The binder covers a mostly helical surface, where hydrophobic and charged side chains mingle, on the Pseudovibrio phage tail assembly chaperone protein (E, or 41 or 14), shown here possibly as a single domain.

Target sequence: MSEKNKSVTLDLEFPISHDGREIKSLSFRRMKAKDSYVAEGEENELKAGFLLFASLAGVSIEVIEELDVSDLERIGEVIKPLLGKSGQKLTERKPARKKKRTSGAT

Starting minibinder: SELEEIARIVRRIYDEAMRRAERRGRISERERREIRAEAVVLVFQIRAARGGMSREEIEEEVRERIEAIVN

Predicted structure:
Amino acid sequence: MSEKNKSVTLDLEFPISHDGREIKSLSFRRMKAKDSYVAEGEENELKAGFLLFASLAGVSIEVIEELDVSDLERIGEVIKPLLGKSGQKLTERKPARKKKRTSGAT
Amino acid sequence: SELEEIARIVRRIYDEAMRRAERRGRISERERREIRAEAVVLVFQIRAARGGMSREEIEEEVRERIEAIVN
């Protein structure tokens, strides 16, 4: 069920407080077209990442900005399959480890 | 910070790769946005894997990953 929804929940190692509420986890959904626009015009790739993470988690960017760096790094690892090109690996296709060889096995 | 340094490296290499891809042929807006999203996430993945990597090692890893993303 949750895997069909293609969302990932990250339990924060260092919970934070935002707007008077304690946040102990973040749930990221699969990237939609609208998420690709949130960082449009942002030249700082770090800030662009914060905007993307906030969009996928449905939280304000201030929540992302308050995270411990170790939790930020973990976000990068857990959301990789949620991005459009590398979505969920449905199955039998060879993992995109990137290419094999040029023999059309793509 | 280390994140800022990695972000600068990723941006530089991303820009180079996108220029090459554009010379090869036009990239659709969807492709560009998808590539940008993967590159942005890479910043945090490199930081997590940095385990004592030198700047040169970081640049090499970023280059390999960006080329794999852009194809």

The binder has three helices, and the second makes most of the initial contacts. All structures and outcomes here are computed predictions, untested by experiment. Each design mutates the incumbent, the best binder so far, and is compared with it.

## Design 1

Were the binder to carry Val40 to Tyr in helix 2, how would it fare?

Result: Likely far worse. Val40 rests against target Ala48, whereas the tyrosine version has no reliable placement on the target. The larger ring may not fit this arrangement. The starting binder remains the incumbent.

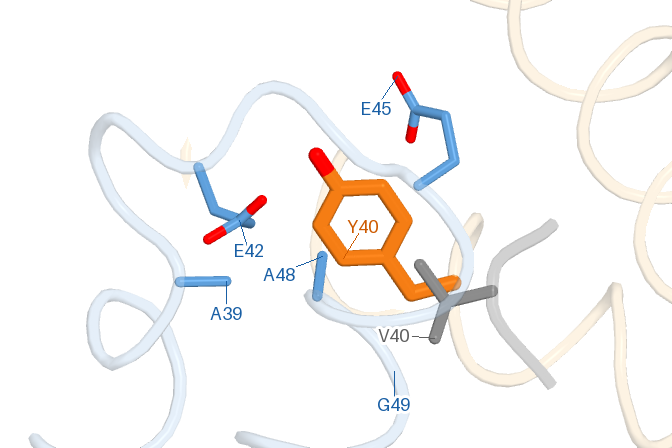
Val40 to Tyr near target Glu45, Ala48 and Gly49, with the old side chain gray, the new one orange and target residues blue. In every panel, a dashed line is a polar contact in that particular model; the text counts only contacts that most of the models share.

## Design 2

Do Glu38 to His in helix 2 and Gly51 to Glu in the following loop make the binder stickier?

Result: Yes, it is predicted to be stickier. Glu38 touches target Leu83. His38 keeps that contact, adds target Ser86, Gly87 and Leu90, and hydrogen bonds to the Gly87 backbone. A largely neutral ring plausibly suits these leucines better than a carboxylate. Position 51 makes no lasting contact either way, but its contribution cannot be separated. Both mutations are carried forward.

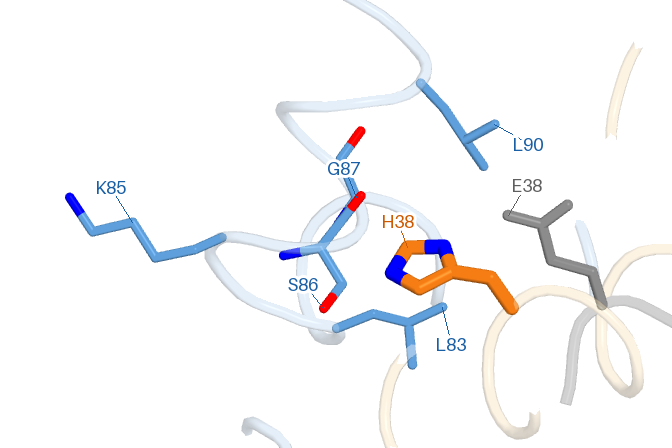
Glu38 to His beside target Leu83, Ser86, Gly87 and Leu90.

## Design 3

What is the verdict on Arg11 to Glu in helix 1 with Glu67 to Ala in helix 3?

Result: Detrimental, by prediction. Arg11 hydrogen bonds to the backbone of target Glu42 and Glu43. Glu11 loses both bonds and only touches target Glu45, placing negative charge by an acidic patch. That may explain the decline, although Ala67 also gives up a faint contact with target Arg93. Design 2 stays.

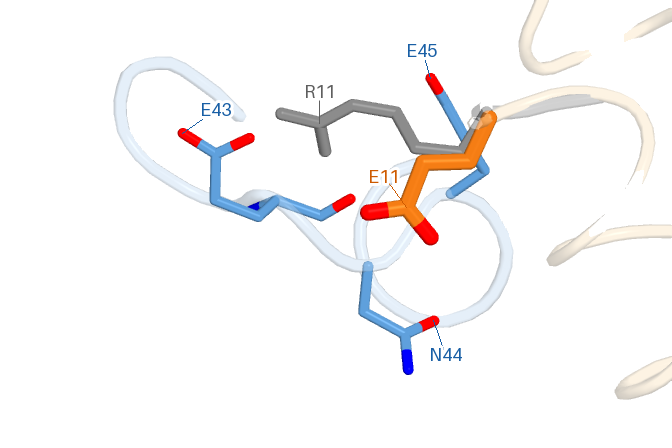
Arg11 to Glu near target Glu43 and Glu45, with the old binder overlaid on the new pose.

## Design 4

How would the present incumbent fare with Val40 to Tyr?

Result: Likely better. Tyr40 retains valine's contacts with target Ala48 and Gly49 and extends to Leu52. Binder Arg11 gains a salt bridge to target Glu45, though some hydrogen bonds to the target backbone disappear. The same mutation fares badly in Design 1, so the ring seems to depend on the changes at 38 and 51, perhaps because His38 steadies the helix against the target. Tyr40 is kept.

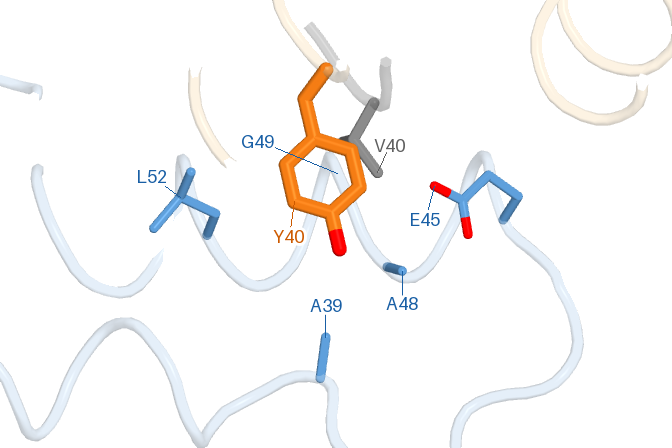
Val40 to Tyr beside target Ala48, Gly49 and Leu52.

## Design 5

Do Ala37 to Gln in helix 2 and Arg65 to Thr in helix 3 make the binder stickier?

Result: No, it is modelled as far less sticky. Ala37 nestles against target Met31 and Leu83, while Gln37 trades Leu83 for a backbone hydrogen bond to target Ser36. Arg65 bonds to the backbone of target Leu90 and Arg93 and touches Pro95, but Thr65 reaches only Leu90. The binder shifts, and either mutation could be responsible. Design 4 stays.

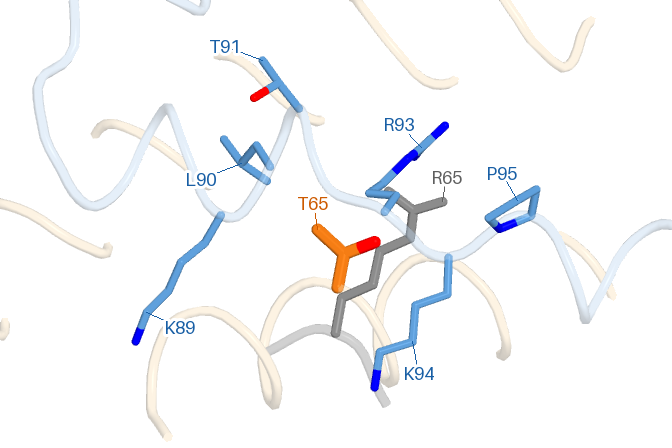
Arg65 to Thr near target Leu90, Arg93 and Pro95.

## Design 6

What is the verdict on Ala37 to Gln with Glu57 to Asp in helix 3?

Result: Predicted to be strongly detrimental. Gln37 again exchanges target Leu83 for Ser36. Asp57 loses only a glancing contact with target Lys98, making position 37 the likelier cause. Neither mutation is kept.

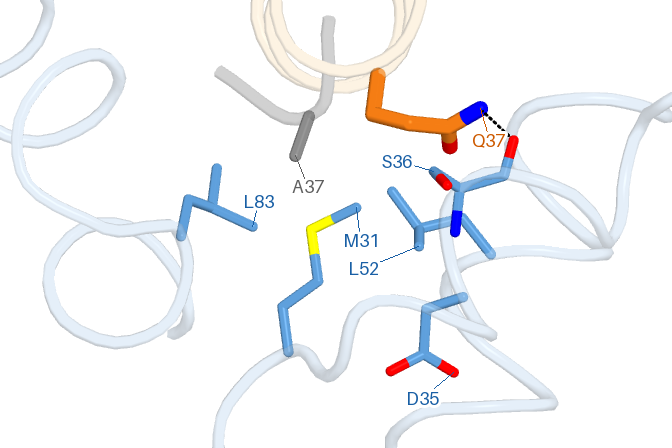
Ala37 to Gln among target Met31, Ser36 and Leu83.

## Design 7

Were the binder to carry Arg65 to Thr alone, how would it fare?

Result: Likely far worse. Both of arginine's backbone hydrogen bonds vanish, threonine only grazes target Leu90, and the binder shifts. Arginine's reach and hydrogen bond donors apparently outweigh any repulsion from nearby target Arg93. Arg65 stays.

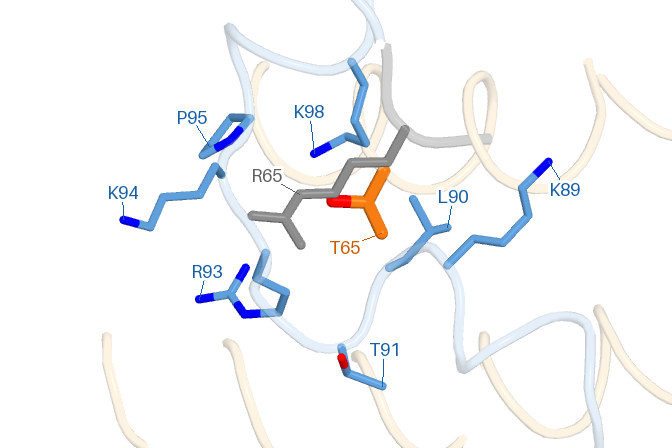
Arg65 to Thr near target Leu90, Arg93 and Pro95.

## Design 8

Does Ala37 to Gln alone make the binder stickier?

Result: No, far less sticky in the prediction. Gln37 touches target Met31 and Ser36 but loses Leu83, and binder His38 parts from target Thr91. This mutation is damaging by itself, probably because a long polar side chain fits poorly where a methyl group meets two hydrophobic residues. Ala37 stays.

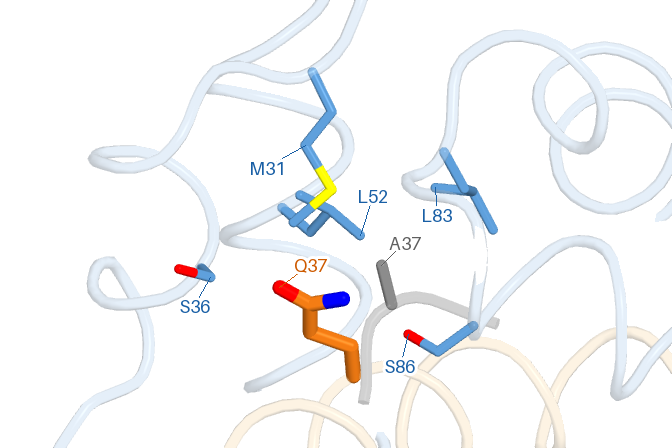
Ala37 to Gln among target Met31, Ser36 and Leu83.

## Design 9

What is the verdict on Ala37 to Gln with Ile69 to Leu in helix 3?

Result: Computed to be strongly detrimental. Gln37 bonds to the backbone of target Ser36, again giving up Leu83. Position 69 keeps target Leu90 but moves from Gly87 to Ser86 as the binder shifts. Gln37 could account for the decline by itself, leaving leucine's effect unclear. Design 4 stays.

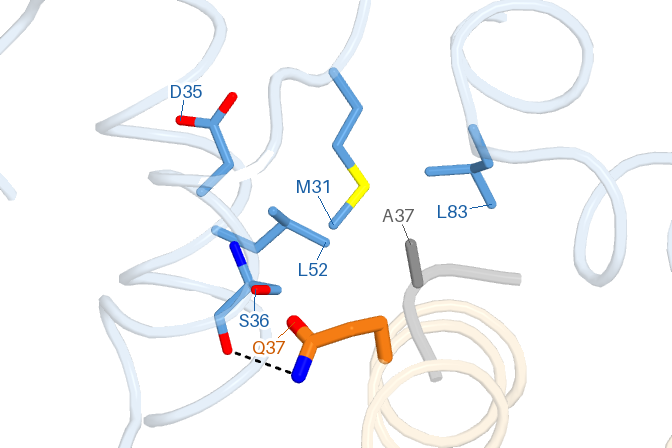
Ala37 to Gln near target Met31, Ser36 and Leu83.

## Design 10

Were the binder to carry Ile46 to Leu and Arg47 to His, both in helix 2, how would it fare?

Result: Likely better. Ile46 only brushes target Pro95, whereas Leu46 settles against it. Arg47 touches target Val69 and forms a salt bridge with Glu73, and His47 replaces these with a hydrogen bond to Glu73. Closer hydrophobic contact with a polar link preserved may explain the gain, but neither mutation can be credited alone. Both are carried forward.

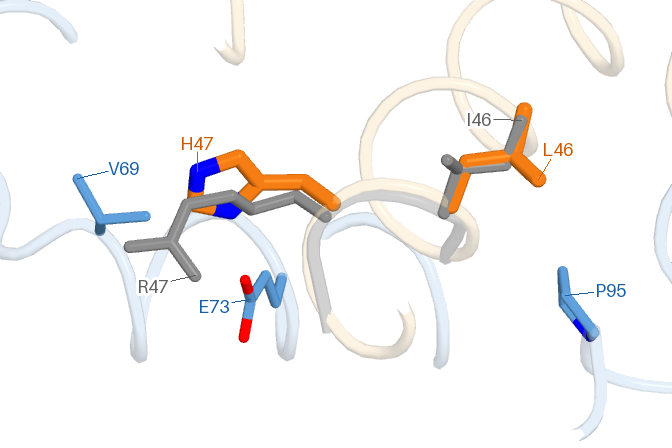
Ile46 to Leu and Arg47 to His with target Val69, Glu73 and Pro95.

## Design 11

Does Ile69 to Leu alone make the binder stickier?

Result: No, it is expected to be far less sticky. Ile69 lies against target Gly87, Lys89 and Leu90. Leu69 merely skims target Ser86, and the binder shifts. The two side chains are isomers, so the position of the branch seems to matter here. Design 10 stays.

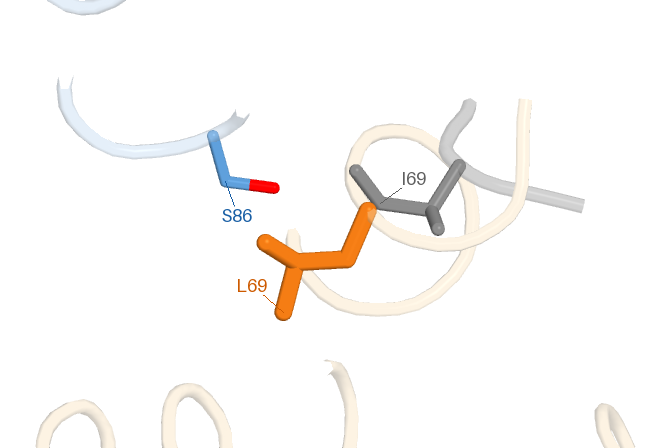
Ile69 to Leu near target Ser86, with the old binder overlaid on the new pose.

## Design 12

What is the verdict on Arg65 to Thr in this incumbent?

Result: Strongly detrimental in the model. Thr65 touches target Leu90 but loses arginine's bonds to the Leu90 and Arg93 backbone, along with the Pro95 contact. The changes at 46 and 47 do not appear to make Arg65 dispensable, and it stays.

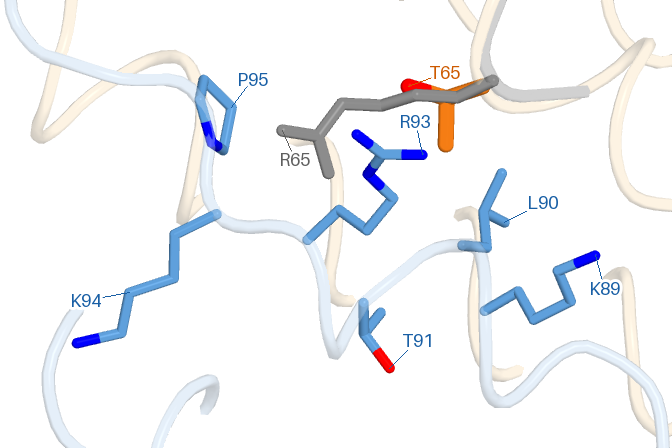
Arg65 to Thr beside target Leu90, Arg93 and Pro95.

## Design 13

Were the binder to carry Glu34 to Leu in helix 2 with Arg65 to Thr, how would it fare?

Result: Likely far worse. Glu34 hydrogen bonds to the backbone of target Lys85 and Ser86 and to the Ser86 side chain. Leucine cannot make these bonds and only grazes target Leu83 and Ser86. Thr65 again loses arginine's backbone bonds and is harmful alone, so the cost of Leu34 is uncertain. Neither is kept.

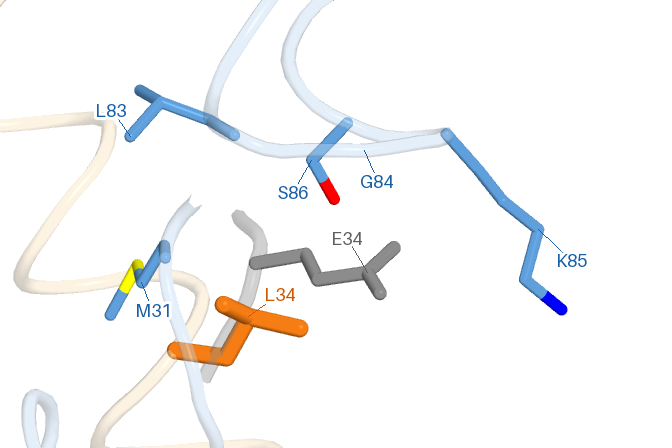
Glu34 to Leu near target Leu83, Gly84, Lys85 and Ser86.

## Design 14

Does Leu42 to Ser in helix 2 make the binder stickier?

Result: No, it is predicted to be far less sticky. Leu42 leans on target Leu90, while the small, polar serine scarcely reaches Leu90 or Thr91. Binder His38 and Val41 also lose target Lys80. A new salt bridge from binder Glu64 to target Arg93 apparently cannot offset the lost hydrophobic contact. Leu42 stays.

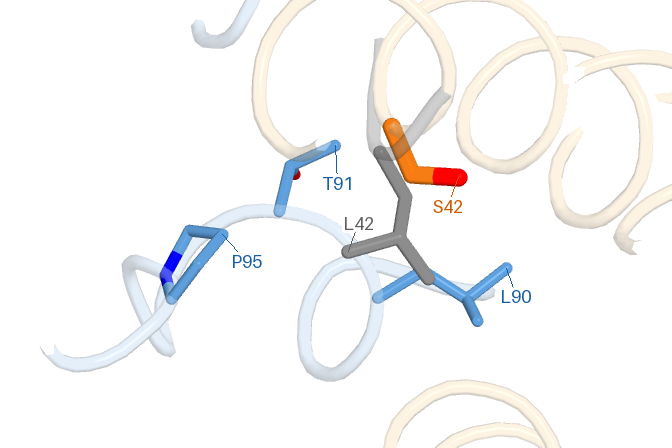
Leu42 to Ser near target Leu90, Thr91 and Pro95.

## Design 15

What is the verdict on Gln45 to Phe in helix 2 with Met53 to Phe in the following loop?

Result: Strongly detrimental, by prediction. Gln45 hydrogen bonds to target Glu77 and the Thr91 backbone. Phe45 touches target Lys80, Thr91 and Pro95 but forms neither bond. Phe53 turns methionine's faint contacts into firmer ones with target Pro95, Ala96 and Arg97. The lost bonds may outweigh the added packing, though the mutations are not separated. Design 10 stays.

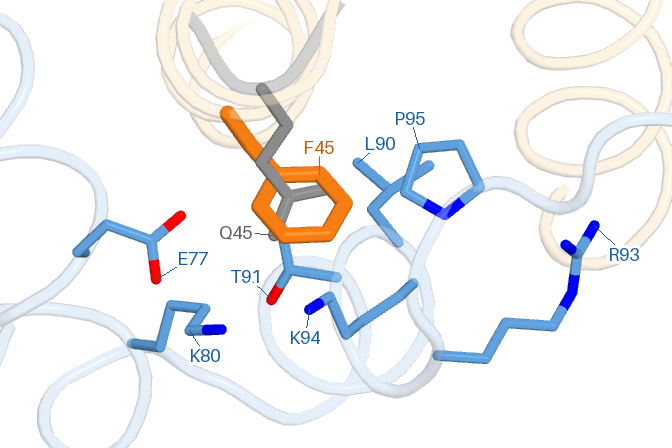
Gln45 to Phe among target Glu77, Lys80, Thr91 and Pro95.

## Design 16

Were the binder to carry Glu34 to Leu and Gln45 to Gly, how would it fare?

Result: Likely far worse. No dependable arrangement emerges, so the new contacts cannot be read. The mutations remove the groups that bond to target Lys85, Ser86, Glu77 and Thr91, and glycine may also loosen helix 2. Their shares are unknown, and neither is kept.

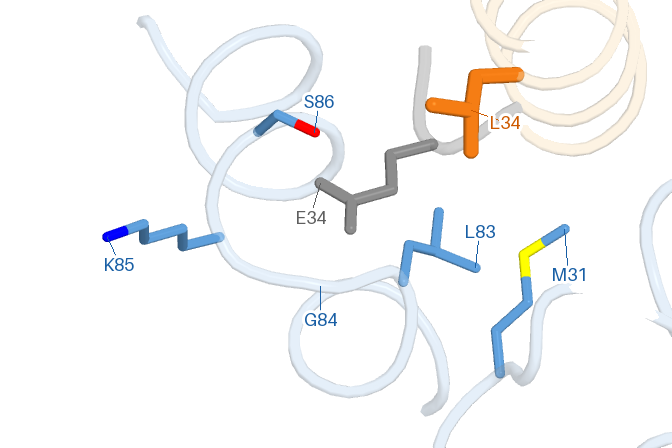
Glu34 to Leu near target Gly84, Lys85 and Ser86.

## What this target wants

The best binder is Design 10, carrying Glu38 to His, Val40 to Tyr, Ile46 to Leu, Arg47 to His and Gly51 to Glu. It is predicted to bind far better than the start, with a confidently modelled interface.

Final sequence: SELEEIARIVRRIYDEAMRRAERRGRISERERREIRAHAYVLVFQLHAAREGMSREEIEEEVRERIEAIVN

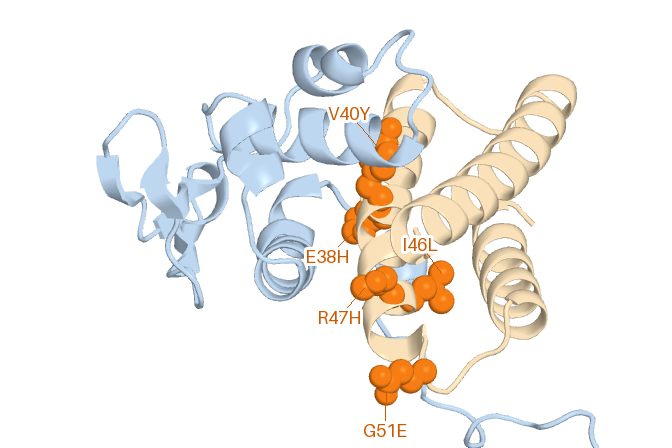
The final complex, with the target pale blue, the binder pale orange and side chains that differ from the start as orange spheres.

The predictions favor a helix 2 with closely fitted hydrophobic side chains: small Ala37 against target Met31 and Leu83, Leu42 against Leu90, and Tyr40 reaching Leu52, a gain seen only with His38 and Glu51 present. Binder Val41 and Phe44 cover target Ile79, Phe50 and Phe53, but are never varied.

They also favor holding the target stretch from Gly84 to Pro95, with a long hydrogen bond donor at binder Arg65 and the beta-branched shape of Ile69. Evidence from paired mutations supports His38 and Leu46 along this stretch, hydrogen bonding from Glu34 and Gln45, His47 facing target Glu73, and positive Arg11 by target Glu45.

The clearest changes to avoid in the binder are glutamine at 37, serine at 42, threonine at 65 and leucine at 69, each predicted to be very costly on its own.